# A nanobody against YbcJ, one trial at a time

The target is YbcJ, a ribosome-associated, S4-like RNA-binding protein, here from Mycoplasmatota. The binder, a 115-residue nanobody, sits on a patch of its strands and neighbouring loops.

Target sequence, possibly a single domain of the protein: MNIEITGEDIKIGQLLKKLGHISTGGRASIFLENHVVKINGSRITTRSTKVKIGDIVWIDEQLIKIISKKE

Starting nanobody: QVQLQESGGGLVQAGGSLRLSCAVSGIAIRDAVLYWYRQAPGKQRELVAIIIPSGDSAYADSAKGRFTISRDNTKNTVYLQMDNLKPEDTAVYYCNAERDGVSYWGQGTQVTVSS

Co-folded model of the target and the binder:
């Protein structure tokens, strides 16, 4: 699944909210503690971690590729 | 005990193809997350491809359209088909399996692409 962003990056907490995994940013840390989330194969647990264009994100059973809206 | 053994590396001319294999013992790969990484001299190890238990796969931009990750659950083996190889693909390629929060690594296989 491809996810388009308008800037160079997005914080993982904002991505989780955009994808509907959490309803508020305050729940991002709890989600990251209870679910395996990886960026380019490395597990992350900090809601402010940046995800960049071209990154591969794995959230539980979903693979996500971050792409630019600008093409 | 879990073991991963890569094979299929070697020397190939630019434009050529190689198929890497990673034979896995000790765990069933059907339930594992499977990765191919590579590391060129003087560079950090980078993710090349991933396949997850559902069969969904993803690729780094450098590999997209040229490399294909696949698996055979009956042979307990994961593959990387590499086509249209370029000198910049020269690296040690590593197979990595992750299951139940535990990560297992192979020893790597050298791929060298000459111009």
């Amino acid at each position: 699944m491809n996810i388009e962003i308008t800037g160079e990056d997005i914080k993982i907490g904002q991505l989780l909210k955009k994808l509907g995994h959490i309803s508020t940013g305050g729940r991002a840390s709890i989600f990251l503690e209870n679910h395996v989330v990886k960026i380019n194969g490395s597990r992350i647990t900090t809601r402010s971690t940046k995800v960049k264009i071209g990154d591969i994100v794995w959230i539980d059973e979903q693979l996500i590729k971050i792409i630019s809206k600008k093409e | 005990q879990v073991q991963l053994q890569e094979s299929g590396g070697g020397l190939v001319q630019a434009g050529g193809s190689l198929r890497l294999s990673c034979a896995v013992s000790g765990i069933a790969i059907r339930d594992a997350v499977l990765y191919w990484y590579r590391q060129a001299p003087g560079k950090q190890r980078e993710l090349v491809a991933i396949i997850i238990p559902s069969g969904d796969s993803a690729y780094a931009d450098s590999a997209k359209g040229r490399f294909t990750i696949s698996r055979d659950n009956t042979k307990n083996t994961v593959y990387l088909q590499m086509d249209n190889l370029k000198p910049e693909d020269t690296a040690v390629y590593y197979c990595n399996a992750e299951r139940d929060g535990v990560s297992y690594w192979g020893q790597g296989t050298q791929v060298t692409v000459s111009s």

Numbering is sequential along each chain and follows no antibody scheme. All structures and changes in binding described here are predictions, with no measurement behind them.

The site has a hydrophobic centre, formed by target I56, W58 and L63, with the lysines K38 and K65 at its margins. The nanobody covers the centre with V33 from CDR1, framework L47, and I50, I52 and A58 from CDR2. Target K38 makes a hydrogen bond with binder Y35 and a salt bridge with E98 of CDR3. Target K65 makes a backbone hydrogen bond with binder Y59 and a salt bridge with framework D61.

Every edit is to the binder. Each trial is built on and compared with the baseline, the best design so far, and its edits are carried forward only if it scores higher.

## The edge of CDR2 and the CDR1 face

Trial 1 makes S57I, which is predicted to be neutral. This CDR2 serine only grazes target L63, and isoleucine does the same. A hydrophobic side chain gains little unless it becomes buried, which this one apparently does not. The starting design remains the baseline.

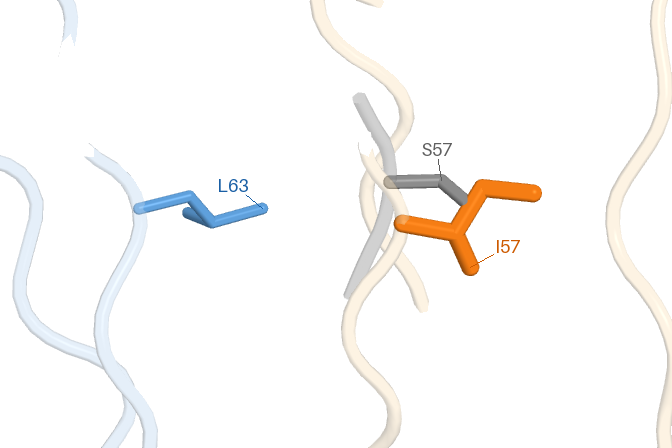
S57I beside target L63, with the old side chain in gray, the new one in orange and the target in blue. These views use one predicted model apiece and draw its polar contacts as dashes; only those that persist from model to model count as bonds in the text.

Trial 2 combines V33A and Y35Q in CDR1, and the design is predicted to bind far better. Alanine still rests on target W58, while glutamine gives up the tyrosine's hydrogen bond to target K38 and hardly reaches G41. The new contacts appear in CDR2, where binder I50 now meets target W58 and binder I52 meets target E61. Smaller CDR1 side chains may let the neighbouring loop settle closer, although neither edit is tested alone. Both enter the baseline.

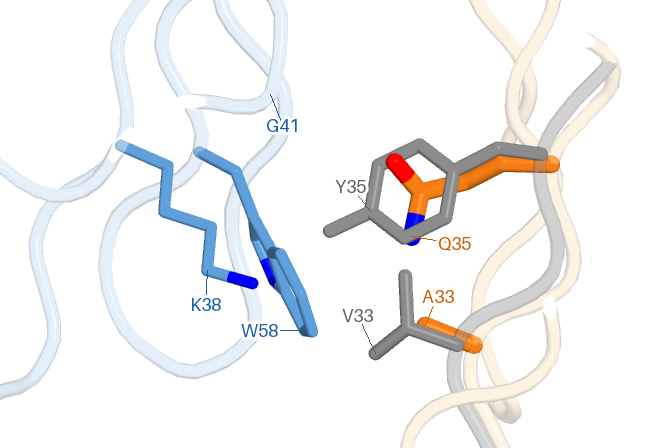
V33A and Y35Q with target K38, G41 and W58.

## The hydrophobic centre

Trial 3 pairs I50F with S57L and scores far below the baseline. Phenylalanine lies against target W58 and L63, as isoleucine does, and position 57 stays at the fringe of L63. The contacts do not explain the drop. A rigid ring may fit poorly at position 50, but the leucine could also contribute.

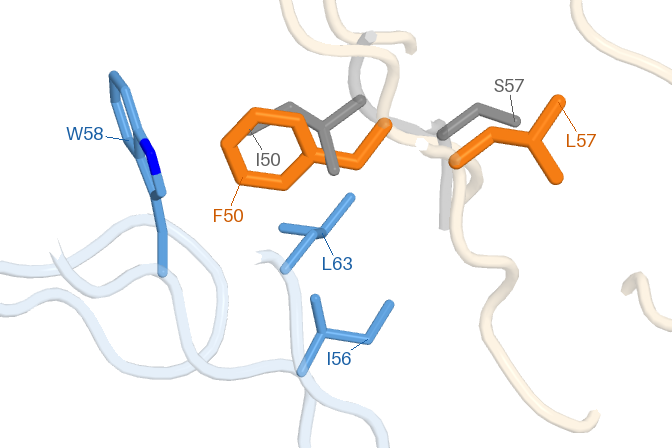
I50F and S57L with target I56, W58 and L63.

In trial 4, A58Y is predicted to be severely damaging. The binder's alanine sits against target I56, whereas the tyrosine variant cannot be placed reliably on the target. A plausible reading is that a space suited to a methyl group cannot take a broad aromatic ring.

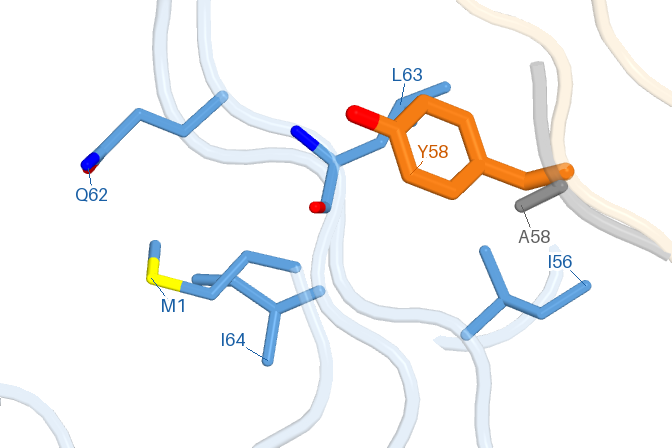
A58Y, laid onto the baseline's pose, with target M1, I56, Q62, L63 and I64.

Trial 5 introduces I50T, and the modelled interaction gets much weaker. Isoleucine spans target W58 and L63, and with threonine no dependable binding arrangement emerges. Threonine is branched like isoleucine but smaller and more polar, so it probably covers this greasy surface poorly.

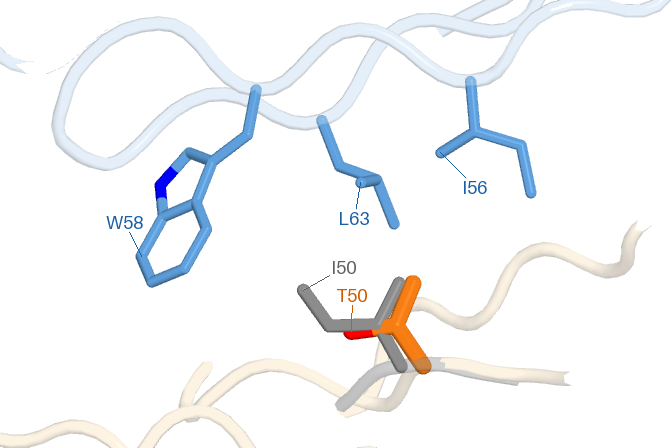
I50T with target I56, W58 and L63.

Trial 6 makes I52T, and the design is predicted to bind far worse. Isoleucine touches target W58, E61 and L63, while threonine retains only L63. This suggests that position 52 needs enough nonpolar bulk to reach across to the tryptophan.

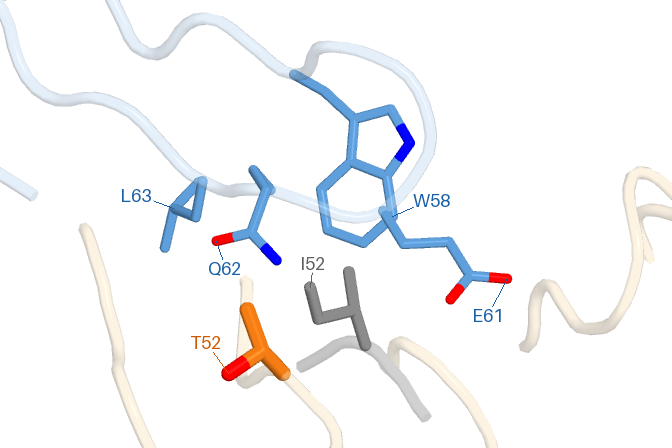
I52T with target W58, E61, Q62 and L63.

Trial 7 tests A33W, which is predicted to be strongly deleterious. The new tryptophan keeps alanine's contact with target W58 and adds E61, but binder I52 loses its hold on those same residues. The large ring seems to displace a useful neighbour, so an edit has to be judged by its surroundings as well as its own contacts.

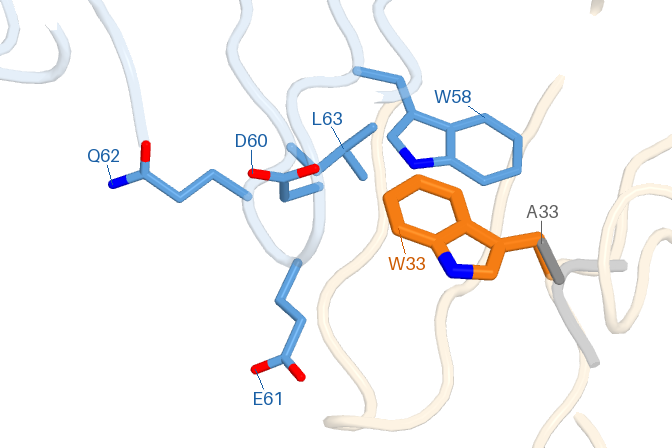
A33W with target W58, D60, E61, Q62 and L63.

## CDR2 along the target strand

In trial 8, A58E is predicted to be beneficial. Where alanine meets only target I56, glutamate also lies along L63 and K65. Its slender, flexible chain may follow the surface in a way that tyrosine cannot. The negative charge may also suit the nearby lysine, although the model shows packing there and no salt bridge. A58E joins the baseline.

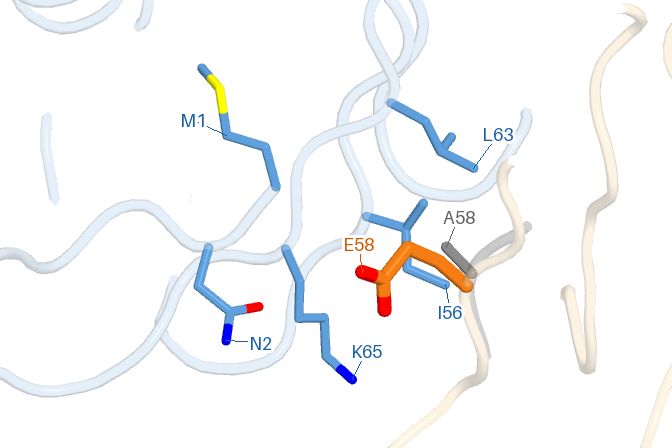
A58E with target M1, N2, I56, L63 and K65.

Trial 9 makes D56S and scores about level with the baseline. Aspartate and serine each just brush target L63, so the charge at binder position 56 appears to add little. The edit is not kept.

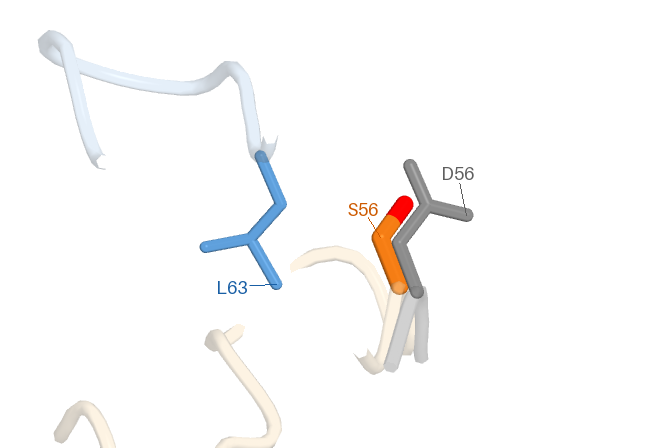
D56S beside target L63.

Trial 10 combines I50H and I52V, and the pair is predicted to be highly damaging. Both baseline isoleucines press on target W58 and L63, but the variant has no trustworthy pose. Histidine brings polarity and valine shortens the reach, so either could undermine the hydrophobic centre.

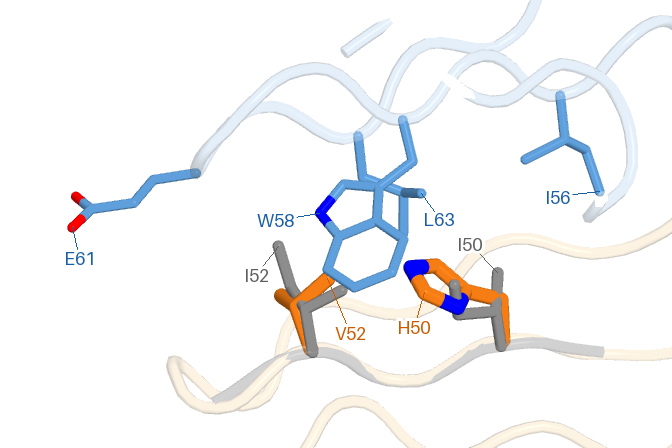
I50H and I52V, laid onto the baseline's pose, with target I56, W58, E61 and L63.

Trial 11 introduces D56Q and S57Y, and the modelled interaction gets stronger. Aspartate scarcely meets the target, whereas glutamine hydrogen-bonds to the backbone of target E61 and L63. It is longer, and its amide can both donate and accept hydrogen bonds, which suits exposed backbone. Tyrosine, like the serine it replaces, only skims L63. The contacts point to glutamine, but the trial does not separate the edits, and both pass into the baseline.

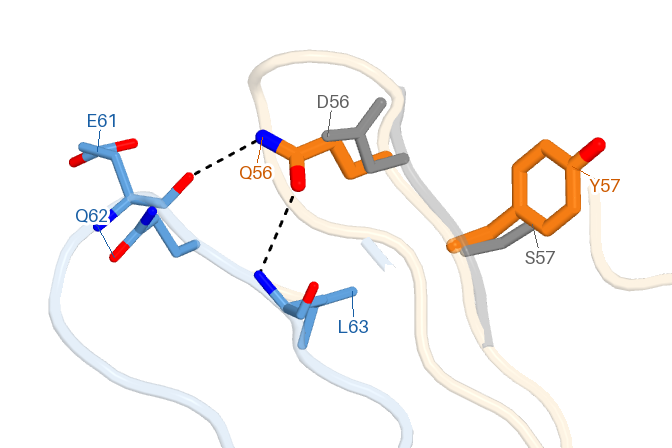
D56Q and S57Y with target E61, Q62 and L63.

With Q56E and E58G together, trial 12 is predicted to bind far worse. Glutamate at position 56 leans on target L63 but lacks glutamine's backbone hydrogen bonds, as might be expected of a side chain that cannot donate them. Glycine at position 58 loses target K65 and keeps only faint contact with I56 and L63. Either loss could account for the drop.

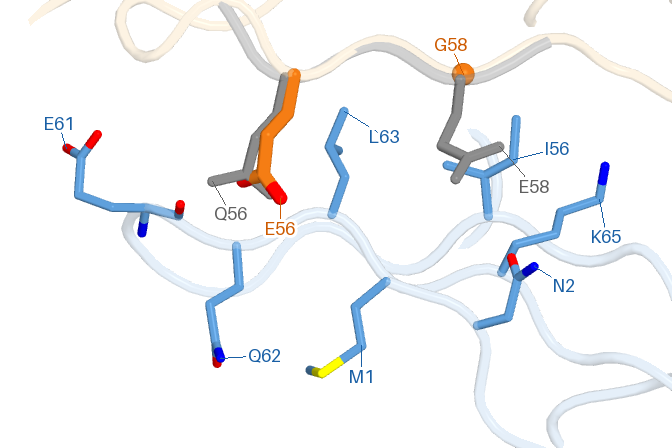
Q56E and E58G with target residues including I56, E61, L63 and K65.

## CDR3 and the loops around the target tryptophan

Trial 13 makes E98K in CDR3 and scores far below the baseline. The glutamate forms a salt bridge with target K38 and, in this baseline, also rests against W58. The lysine variant finds no convincing placement, plausibly because an attraction between opposite charges has become a repulsion.

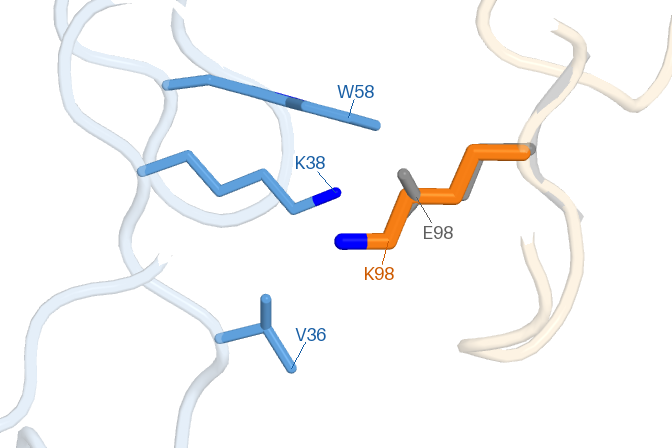
E98K, laid onto the baseline's pose, with target V36, K38 and W58.

Trial 14 pairs Q35Y with Q56E, and the design is predicted to bind worse. Glutamine at position 35 only grazes target G41 and W58, and tyrosine restores the hydrogen bond to K38. Position 56 keeps a backbone hydrogen bond to target L63 but loses E61. Elsewhere, binder Y37, I50 and I52 come away from target G41, W58 and E61, respectively. The recovered hydrogen bond apparently does not offset these losses, though each edit's share is unknown.

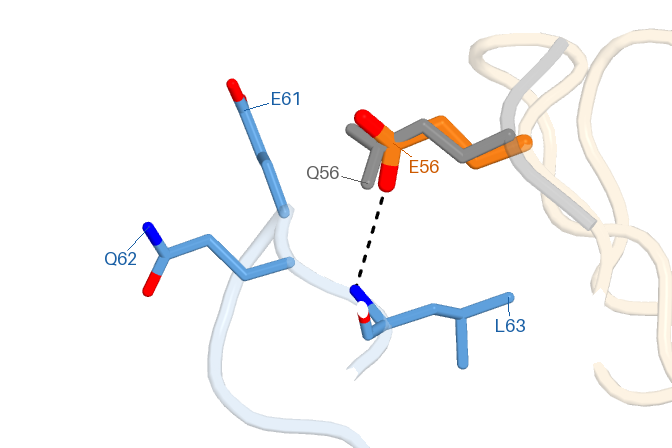
Q56E with target E61, Q62 and L63.

In trial 15, I52A and E58M together are predicted to be strongly deleterious. In the baseline, binder I52 covers target W58, E61 and L63, and binder E58 covers target I56, L63 and K65. The variant's pose is too uncertain to read. Trimming position 52 would be expected to hurt, given I52T, but removing the charge at position 58 may matter too.

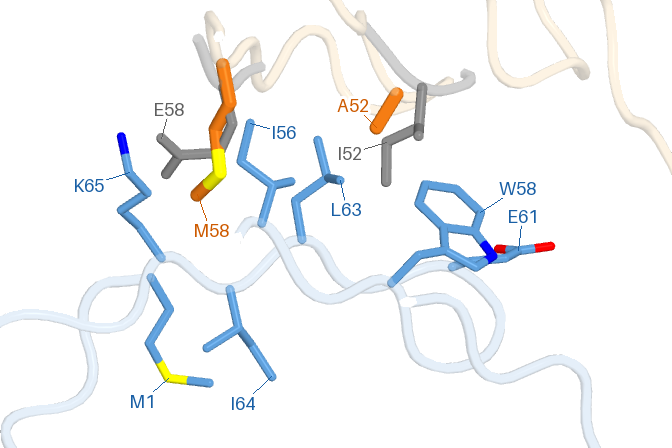
I52A and E58M with target residues including I56, W58, E61, L63 and K65.

Trial 16 combines A33L and Q56I, and the modelled interaction gets far weaker. Leucine reaches target K38 as well as W58, but binder I50 and E98 lose contact with that tryptophan, and binder Y37 leaves target G41. This resembles the apparent crowding with A33W. Meanwhile, isoleucine at position 56 exchanges the backbone hydrogen bonds for simple packing against target L63, so both edits are plausible causes.

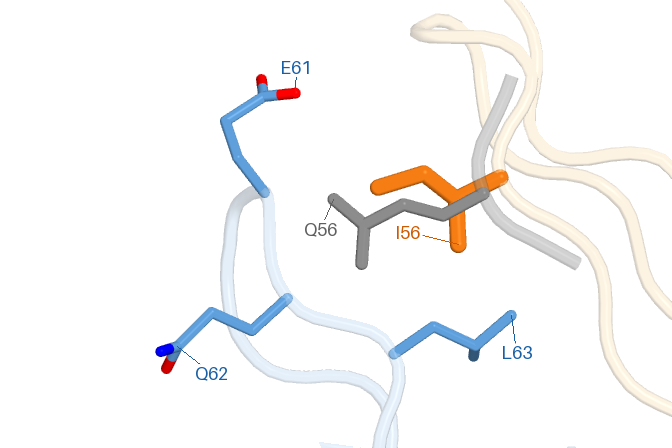
Q56I with target E61, Q62 and L63.

Trial 17 makes A33D and I52V, which together score far below the baseline. Both original residues touch target W58, with the isoleucine also reaching E61 and L63, and the variant has no well-defined place on the target. Aspartate would put a charge against the tryptophan, while valine would cover less of it. Their effects cannot be told apart here.

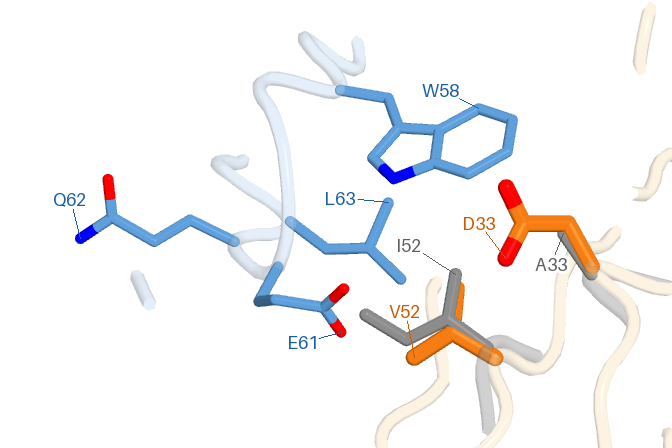
A33D and I52V, laid onto the baseline's pose, with target W58, E61, Q62 and L63.

Trial 18 tests E98G, which is predicted to be very damaging. Glycine has no side chain to pair with target K38 or lie against W58, and no reliable complex is found. Since glycine adds no positive charge, losing the glutamate seems costly in itself, even without the repulsion suspected for E98K.

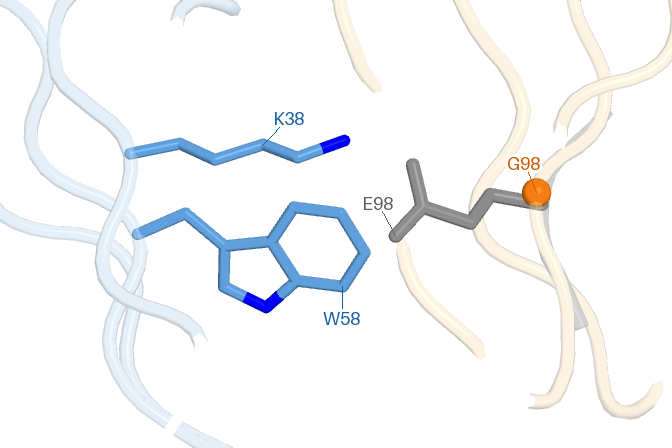
E98G, laid onto the baseline's pose, with target K38 and W58.

## The whole interface

The best design is the one from trial 11. It carries V33A, Y35Q, D56Q, S57Y and A58E, and is predicted to bind far better than the starting nanobody, with a confidently modelled interface.

Final nanobody: QVQLQESGGGLVQAGGSLRLSCAVSGIAIRDAALQWYRQAPGKQRELVAIIIPSGQYEYADSAKGRFTISRDNTKNTVYLQMDNLKPEDTAVYYCNAERDGVSYWGQGTQVTVSS

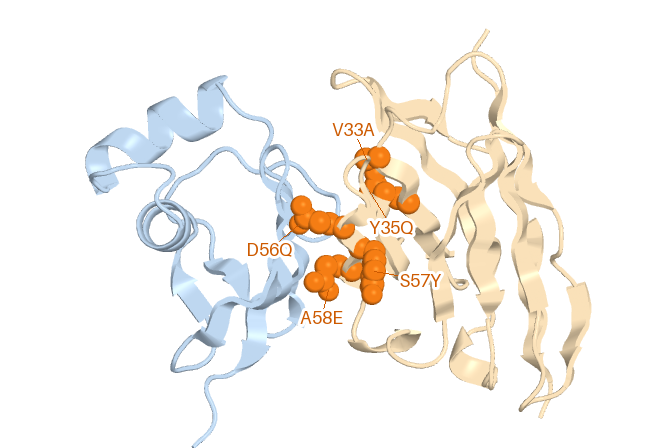
The final complex, with the target in pale blue, the binder in pale orange and the side chains that differ from the start as orange spheres.

The predictions favor a binder that covers target W58 and L63 with isoleucines at positions 50 and 52. Beside them, they favor a small, uncharged alanine at position 33 together with glutamine at 35, apparently because this leaves room for the isoleucines to pack.

Around that centre, the favored binder residues are E98 to pair with target K38, E58 to reach toward target K65, and Q56 to hydrogen-bond to the target backbone. Q56 arrives together with Y57, at a position that makes little contact whichever residue is tried. Binder Y37, L47, Y59 and D61 also line the interface, and binder K64 sits close to the like charge of target K65, but none of these is edited, so their preferences are unknown.

The predictions argue against bulk at binder position 33, a tyrosine at 58, smaller polar residues at 50 or 52, and loss of the glutamate at 98. They also disfavor designs that gain a local contact while pulling the central isoleucines off target W58.